Minibinder design against a Planctomycetaceae ferredoxin

The target was the ferredoxin component of the naphthalene 1,2-dioxygenase/salicylate 5-hydroxylase system from Planctomycetaceae.

Target sequence: MNYEDVCSVEEIPPNELRAFEVNGAFVAVAHLPGPNGDAAGGTFTAMEDSCPHAGAPLSDGHLEPGGCGEDGEPDVHGATVVCPLHAWRFDCRTGKWCDAPKGKVRVETYPVKIEAGRVLVHVPD

Starting binder: QRELREFLRILNNERLSYEELKELLERILDEIEELGFKISRDSIRAAFDEFYRRHGSTDALAEWLKEQIRPIIEYMENN

Computed backbone of the complex, before any changes:
């Protein structure tokens, strides 16, 4: 897999997200805080930086604690991104549209890994 | 979803004040929740007010409301 280095882990504070261009796509990278609300135990997620509703950049929105998961089980360690235009909510890990009763509408998500304090993202060709 | 289509007709045929659009938003959100959606009403209200603050146009705000409704109708028709 070809991962691209987008930033250091410190460039995205916990509970924040930023936009990057990776392999020709605009990507929203989110820093999900750890159990105490800080960076310790936190994770990073990446998704397409375009709300499927009206195309607003998700990176201009904000994170709320908790994800909706795949199977209706709350993801207490996840987060949702709230689109700035119409406040549609998407699970940061799965891309699922959390407001809808079925999970057929999604934002594309991308693999992320951390190496030597760097955030790396894979966007397929 | 018959109620959501009626709201679209109102928005297409009447000029509404900010307060009237705000009341209509609440009715729209009620209907969306009746259809089984789990929405954040506080976040949607904030987005509504921020959009109006930035654009200063009730015509634009009415279009914003229609953009909330149309995708719900489309989702229900496909599911």
């Amino acid at each position: 897999m070809n991962y691209e280095d987008v930033c250091s882990v410190e460039e995205i504070p916990p509970n924040e997200l930023r936009a990057f261009e990776v392999n020709g796509a605009f990507v929203a990278v989110a820093h999900l805080p750890g159990p105490n609300g800080d960076a310790a135990g936190g994770t990073f997620t990446a998704m397409e930086d375009s709300c499927p509703h009206a195309g607003a950049p998700l990176s201009d929105g904000h994170l709320e604690p908790g994800g909706c998961g795949e199977d209706g089980e709350p993801d207490v360690h996840g987060a949702t991104v709230v689109c700035p235009l119409h406040a549609w909510r998407f699970d940061c890990r799965t891309g699922k549209w959390c407001d809808a009763p079925k999970g057929k509408v999604r934002v594309e998500t991308y693999p992320v890994k951390i190496e030597a304090g760097r955030v790396l993202v894979h966007v397929p060709d | 979803q018959r109620e959501l289509r009626e709201f679209l007709r109102i928005l297409n045929n009447e000029r509404l004040s900010y307060e009237e659009l705000k009341e209509l938003l609440e009715r729209i959100l009620d209907e969306i929740e009746e259809l089984g959606f789990k929405i954040s009403r506080d976040s949607i209200r904030a987005a509504f007010d921020e959009f109006y603050r930035r654009h200063g146009s009730t015509d634009a705000l009415a279009e914003w409301l229609k953009e909330q409704i149309r995708p719900i109708i489309e989702y229900m028709e496909n599911n």

All structures and effects on binding described here were computed, not measured.

The first trial made the binder swaps S43P and E67K, and computed binding fell sharply, leaving no reliable pose. Ser43 in helix 3 had hydrogen-bonded to target Glu64, and Glu67 in helix 4 to target His53 and His86. Proline lacks a hydroxyl and strains helices, while lysine reverses the charge, so either could have been responsible.

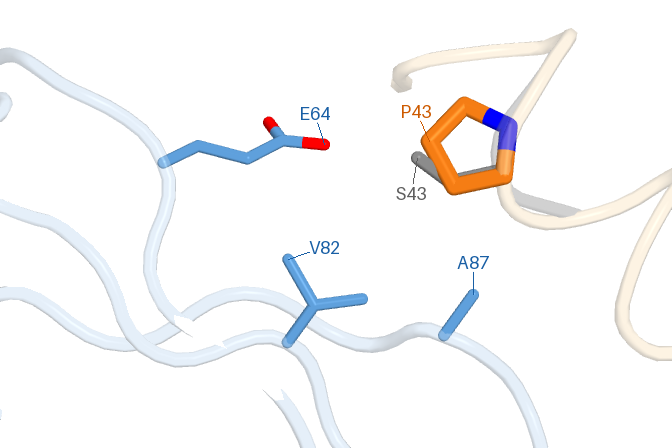
S43P laid onto the earlier pose near target Glu64, Val82 and Ala87, with the old side chain gray, the new one orange and target residues blue. In every panel, a dashed line is a polar contact in that particular model; the description keeps to bonds found in a majority of the models.

S43N with I72Y was predicted to boost binding greatly. Asn43 kept the bond to target Glu64 and also reached Val82. Tyr72 in helix 4 lay against target Trp97, as isoleucine had, and added a hydrogen bond to Trp88. These gains apparently outweighed the loss of binder Gln68's hydrogen bonds and of Tyr75's contact with target Trp97. This became the best design so far.

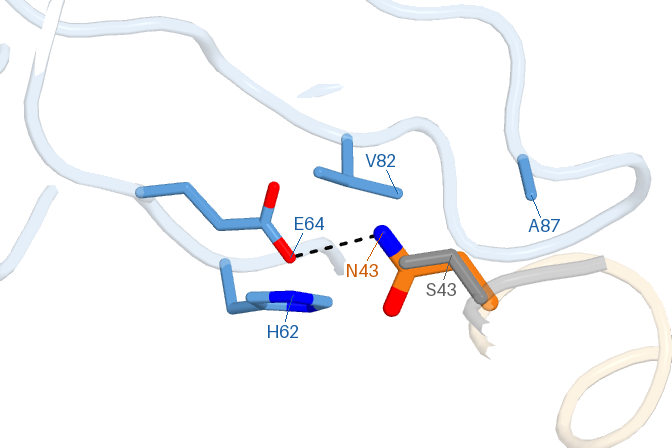
S43N beside target His62, Glu64, Val82 and Ala87.

With F37H and N43T, the design was predicted to bind far worse, and its placement became uncertain. The binder's loop residue Phe37 had covered target Trp97, Asp99, Ala100 and Pro101. Histidine may have been too polar for that patch, or threonine too short to replace asparagine at target Glu64 and Val82.

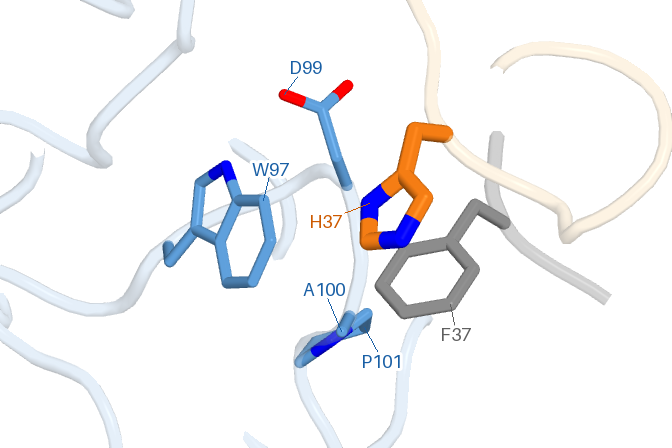
F37H beside target Trp97, Asp99, Ala100 and Pro101.

Q68R and Y72I were predicted to destabilize the complex severely, and no dependable pose emerged. Isoleucine could not supply tyrosine's hydrogen bond to target Trp88, and arginine brought a positive charge to where Gln68 had rested on target His86. The starting design had docked with Ile72, so that reversal alone probably did not explain the lost pose.

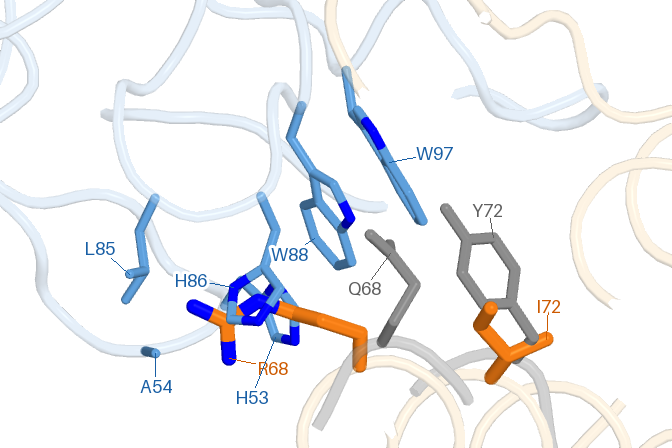
Q68R and Y72I laid onto the earlier pose near target His86, Trp88 and Trp97.

Computed binding stayed about level with R54E and Y75F. Binder position 54 made no lasting contact with either charge. Tyr75 in helix 4 had only grazed target Pro101 and Lys102, and phenylalanine settled against Lys102, suggesting that the hydroxyl mattered little. Neither swap was kept.

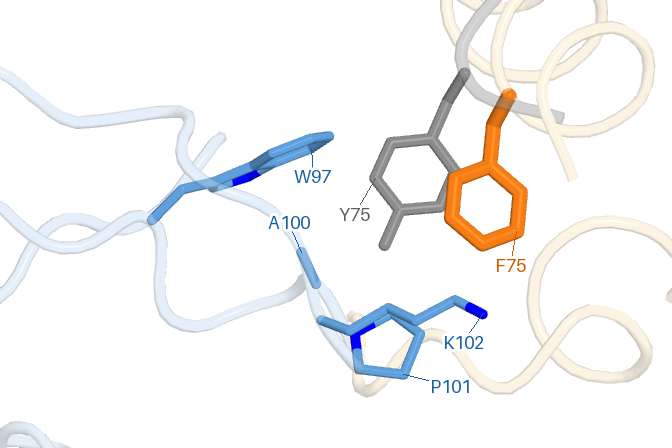
Y75F beside target Trp97, Ala100, Pro101 and Lys102.

The next trial paired K38Y with A47R and was predicted to diminish binding greatly, with no trustworthy placement. Lys38 in the binder loop had used its backbone to bond to target Arg89 and Asp99, while Ala47 in helix 3 had brushed target Pro84 and Leu85. Tyrosine may have disturbed the loop, or arginine may have been too large and charged for that nonpolar spot.

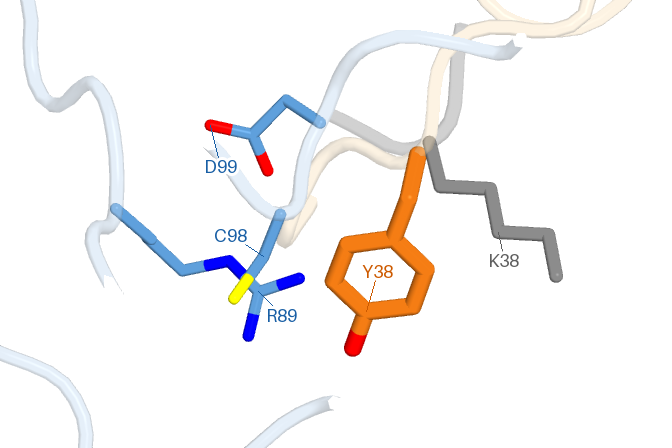
K38Y beside target Arg89, Cys98 and Asp99.

F37Y with I39V was predicted to bind worse. Tyr37 retained target Trp97, Asp99 and Ala100 but lost Pro101, and the shorter Val39 only skimmed target Arg89 and Asp99, where isoleucine had rested on Asp99. Binder Glu67 also lost its hydrogen bond to target His86. The loop seemed to fit less snugly.

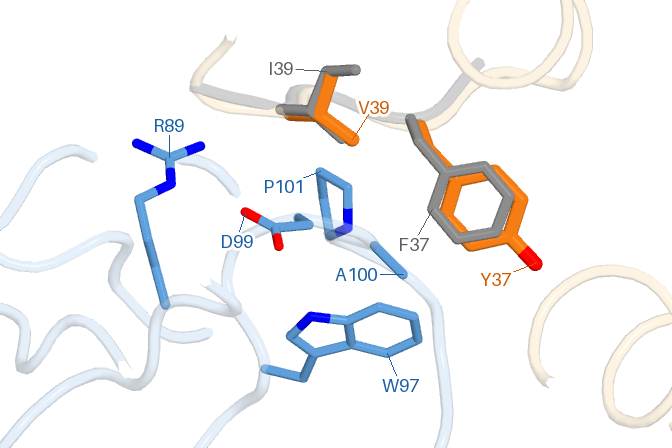
F37Y and I39V beside target Arg89, Trp97, Asp99, Ala100 and Pro101.

Computed binding dropped steeply with I44A and E67R, and the binder could not be placed reliably. Ile44 had made only light contact with target His86 and Ala87, though it may have supported the binder's fold. Arginine, like lysine earlier, removed the carboxylate that could accept a hydrogen bond from target His86, a plausible shared cause.

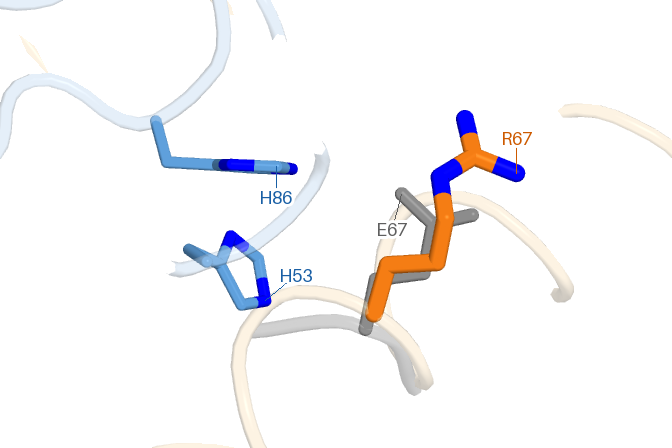
E67R beside target His53 and His86.

K38R and Q68F were predicted to stabilize the complex. Arg38 preserved the backbone bonds to target Arg89 and Asp99, and Phe68 took over the contact with target His86, where an aromatic ring may pack better than an amide. Binder Tyr75 settled onto target Pro101, although binder Trp64 lost a backbone bond to His86. Both swaps joined the best design so far.

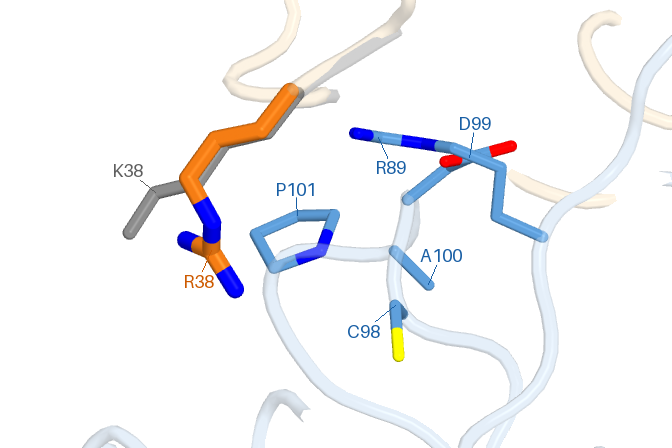
K38R beside target Arg89, Cys98, Asp99, Ala100 and Pro101.

L24I and E63Q left computed binding essentially unchanged. Neither binder position, in helices 2 and 4 respectively, held a steady contact with the target before or after. The swaps were not carried forward.

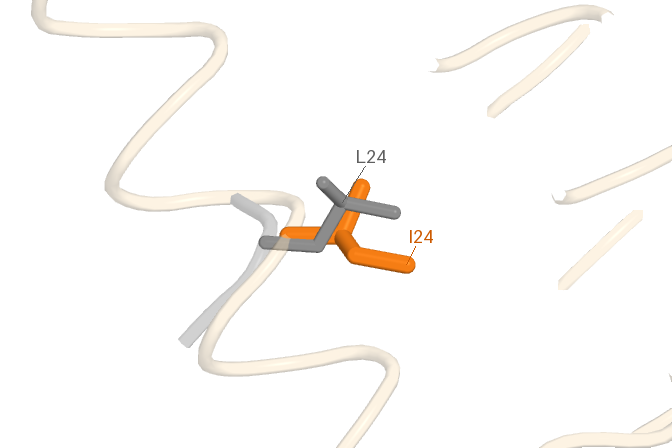
L24I, with no target residue near enough to be drawn.

For W64Y with Y72M, computed binding went down a long way. Tyr64 in helix 4 reproduced tryptophan's bond to the backbone of target Leu85 and its packing on Leu85 and His86, though with a smaller ring. Met72 still touched target Trp97 but gave up the hydrogen bond to Trp88, the clearest loss.

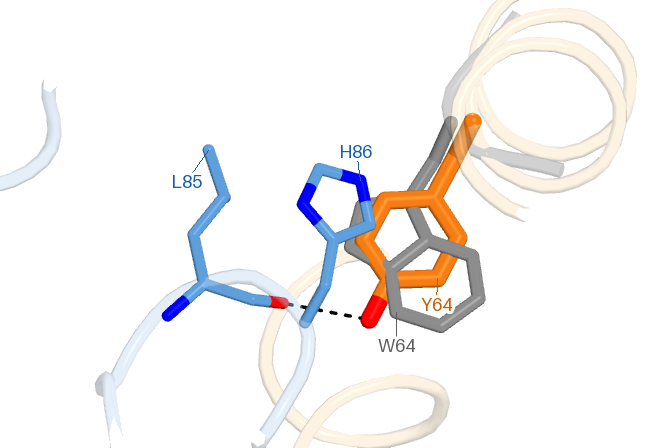
W64Y beside target Leu85 and His86.

F68L and Y72R were predicted to bind much worse. Leu68 stayed on target His86, and Arg72 stayed on Trp97 but traded the Trp88 hydrogen bond for a salt bridge with target Asp99. Binder Arg38 gained contacts, while Phe37 slipped off target Asp99 and Pro101 and Ser40 left Arg89. The new charge pair apparently could not offset the lost rings and altered loop packing.

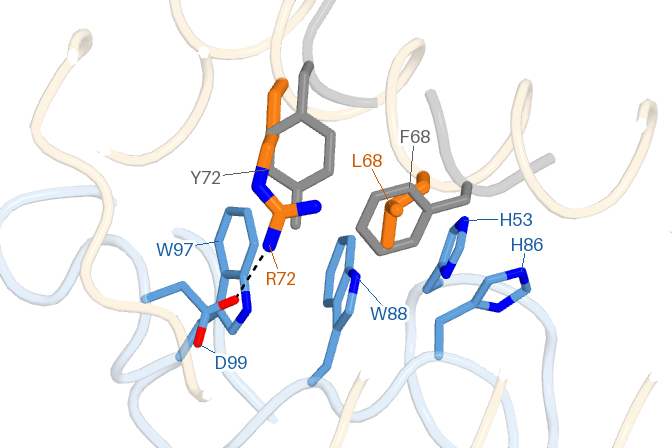
Y72R and F68L beside target His53, His86, Trp88, Trp97 and Asp99.

N43S together with W64L was predicted to diminish binding heavily, leaving the pose unresolved. Serine had bonded to target Glu64 in the starting design, so suspicion fell more on leucine, which cannot donate the side-chain hydrogen bond that binder Trp64 gave to the backbone of target Leu85.

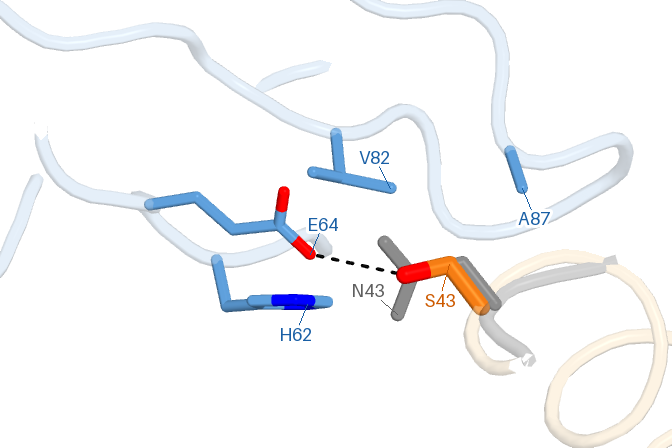
N43S beside target His62, Glu64, Val82 and Ala87.

Computed binding went down with F51Y and P71V. Tyr51 in helix 3 still lay against target Leu85, and Val71 in helix 4 kept proline's contacts with target His53 and Trp88 while adding Trp97. Further contacts appeared elsewhere, so the contacts did not explain the decline.

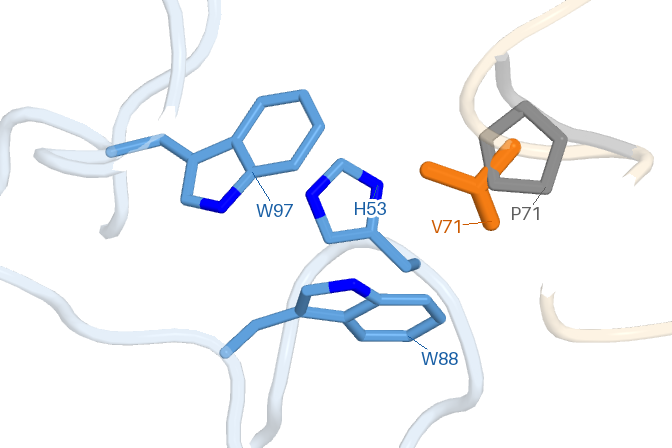
P71V beside target His53, Trp88 and Trp97.

A47L and Y75W were predicted to destabilize the complex. Leu47 pressed against the target loop from Pro84 to His86 and against Ala87, and Trp75 kept target Pro101 while adding packing and a hydrogen bond at Lys102. However, binder Phe51 lost target Leu85, and Glu67 lost its bond to His86. The added bulk may have displaced more useful contacts.

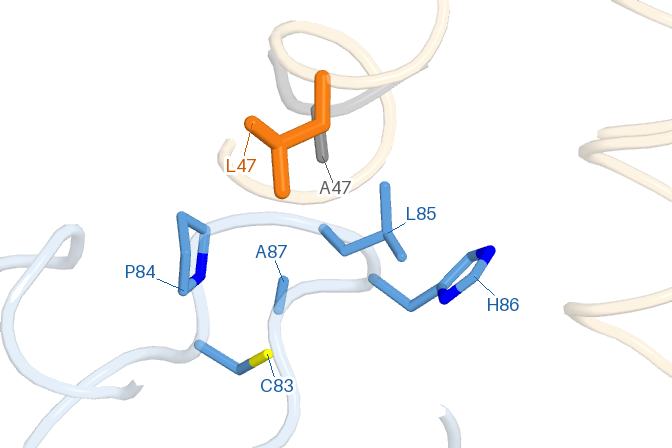
A47L beside target Cys83, Pro84, Leu85, His86 and Ala87.

The design carrying F37L and Y72F was predicted to bind worse. Leu37 touched only Ala100 of the target patch that phenylalanine had covered, and binder Tyr75 shifted from target Pro101 to Ala100. Phe72 stayed on target Trp97 but, lacking a hydroxyl, made no bond to Trp88. Either swap could have contributed.

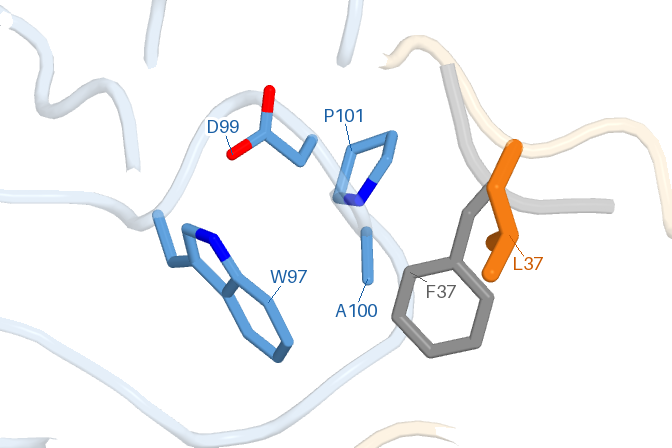
F37L beside target Trp97, Asp99, Ala100 and Pro101.

F37N with Y72S was predicted to diminish binding drastically. Asn37 merely brushed target Asp99, Ala100 and Pro101, and Ser72 made no sustained contact. Neither small polar side chain reached target Trp97, and new contacts from binder Arg38 and Trp64 evidently did not compensate.

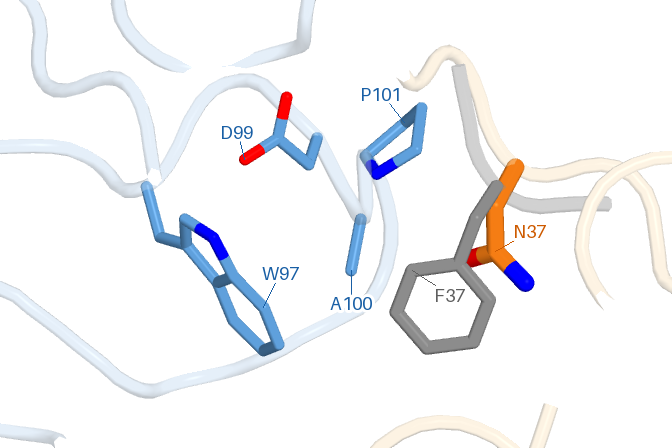
F37N beside target Trp97, Asp99, Ala100 and Pro101.

With F37L and S40A, computed binding fell substantially. Leu37 held target Asp99 and Ala100 but lost Trp97 and Pro101, and binder Tyr75 also left Pro101, while Tyr72 gained a bond to Asp99. Ala40 rested on target Arg89 as serine had. The drop was larger than with F37L and Y72F, hinting that serine's hydroxyl mattered in a way the contacts did not reveal.

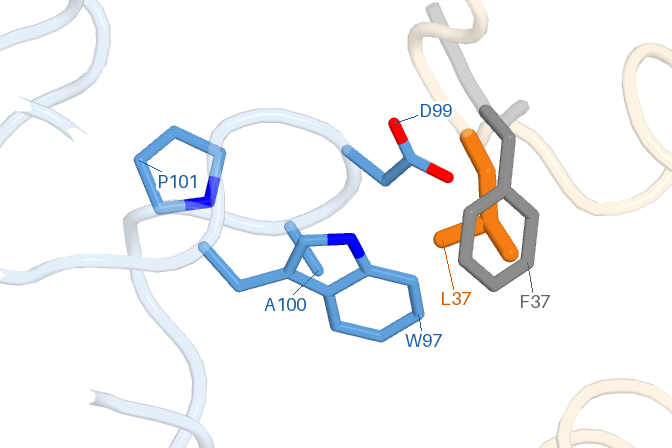
F37L beside target Trp97, Asp99, Ala100 and Pro101.

The best design overall carried K38R, S43N, Q68F and I72Y. It had a confidently modelled interface and was predicted to bind far better than the start.

Final binder: QRELREFLRILNNERLSYEELKELLERILDEIEELGFRISRDNIRAAFDEFYRRHGSTDALAEWLKEFIRPYIEYMENN

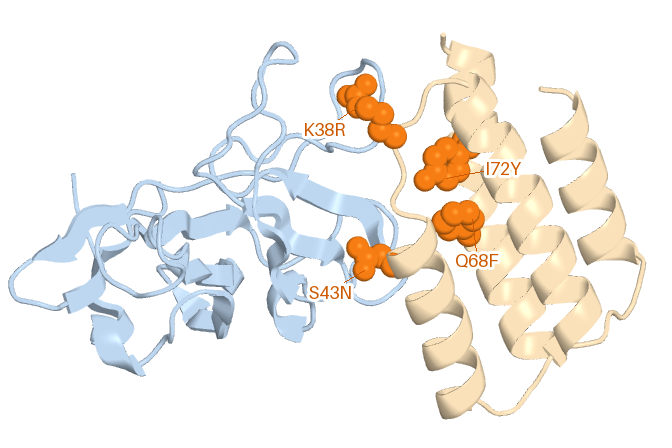
The final complex, with the target pale blue, the binder pale orange and the side chains that differ from the start as orange spheres.

Because swaps came in pairs, preferences at single positions remain inferences. The predictions favored aromatic binder side chains around target Trp97 and its neighbors: Phe37 across Trp97 and Asp99 to Pro101, and Tyr72 against Trp97 with a hydrogen bond to Trp88. Around target Leu85 and His86, they favored Phe51 and Phe68 for packing, Trp64 for packing and hydrogen donation, and an acidic Glu67. Binder Pro71 sat against target His53 and Trp88, Asn43 offered an amide to target Glu64, and Arg38 and Ser40 held the loop against target Arg89, with Arg38's backbone also bonding to Asp99. Position 75 tolerated tyrosine or phenylalanine.

The predictions disfavored designs with a positive charge at binder position 67, a smaller or more polar residue at 37, replacement of Tyr72 or Trp64, proline at 43, or added bulk at 47. Extra contacts alone did not ensure better computed binding.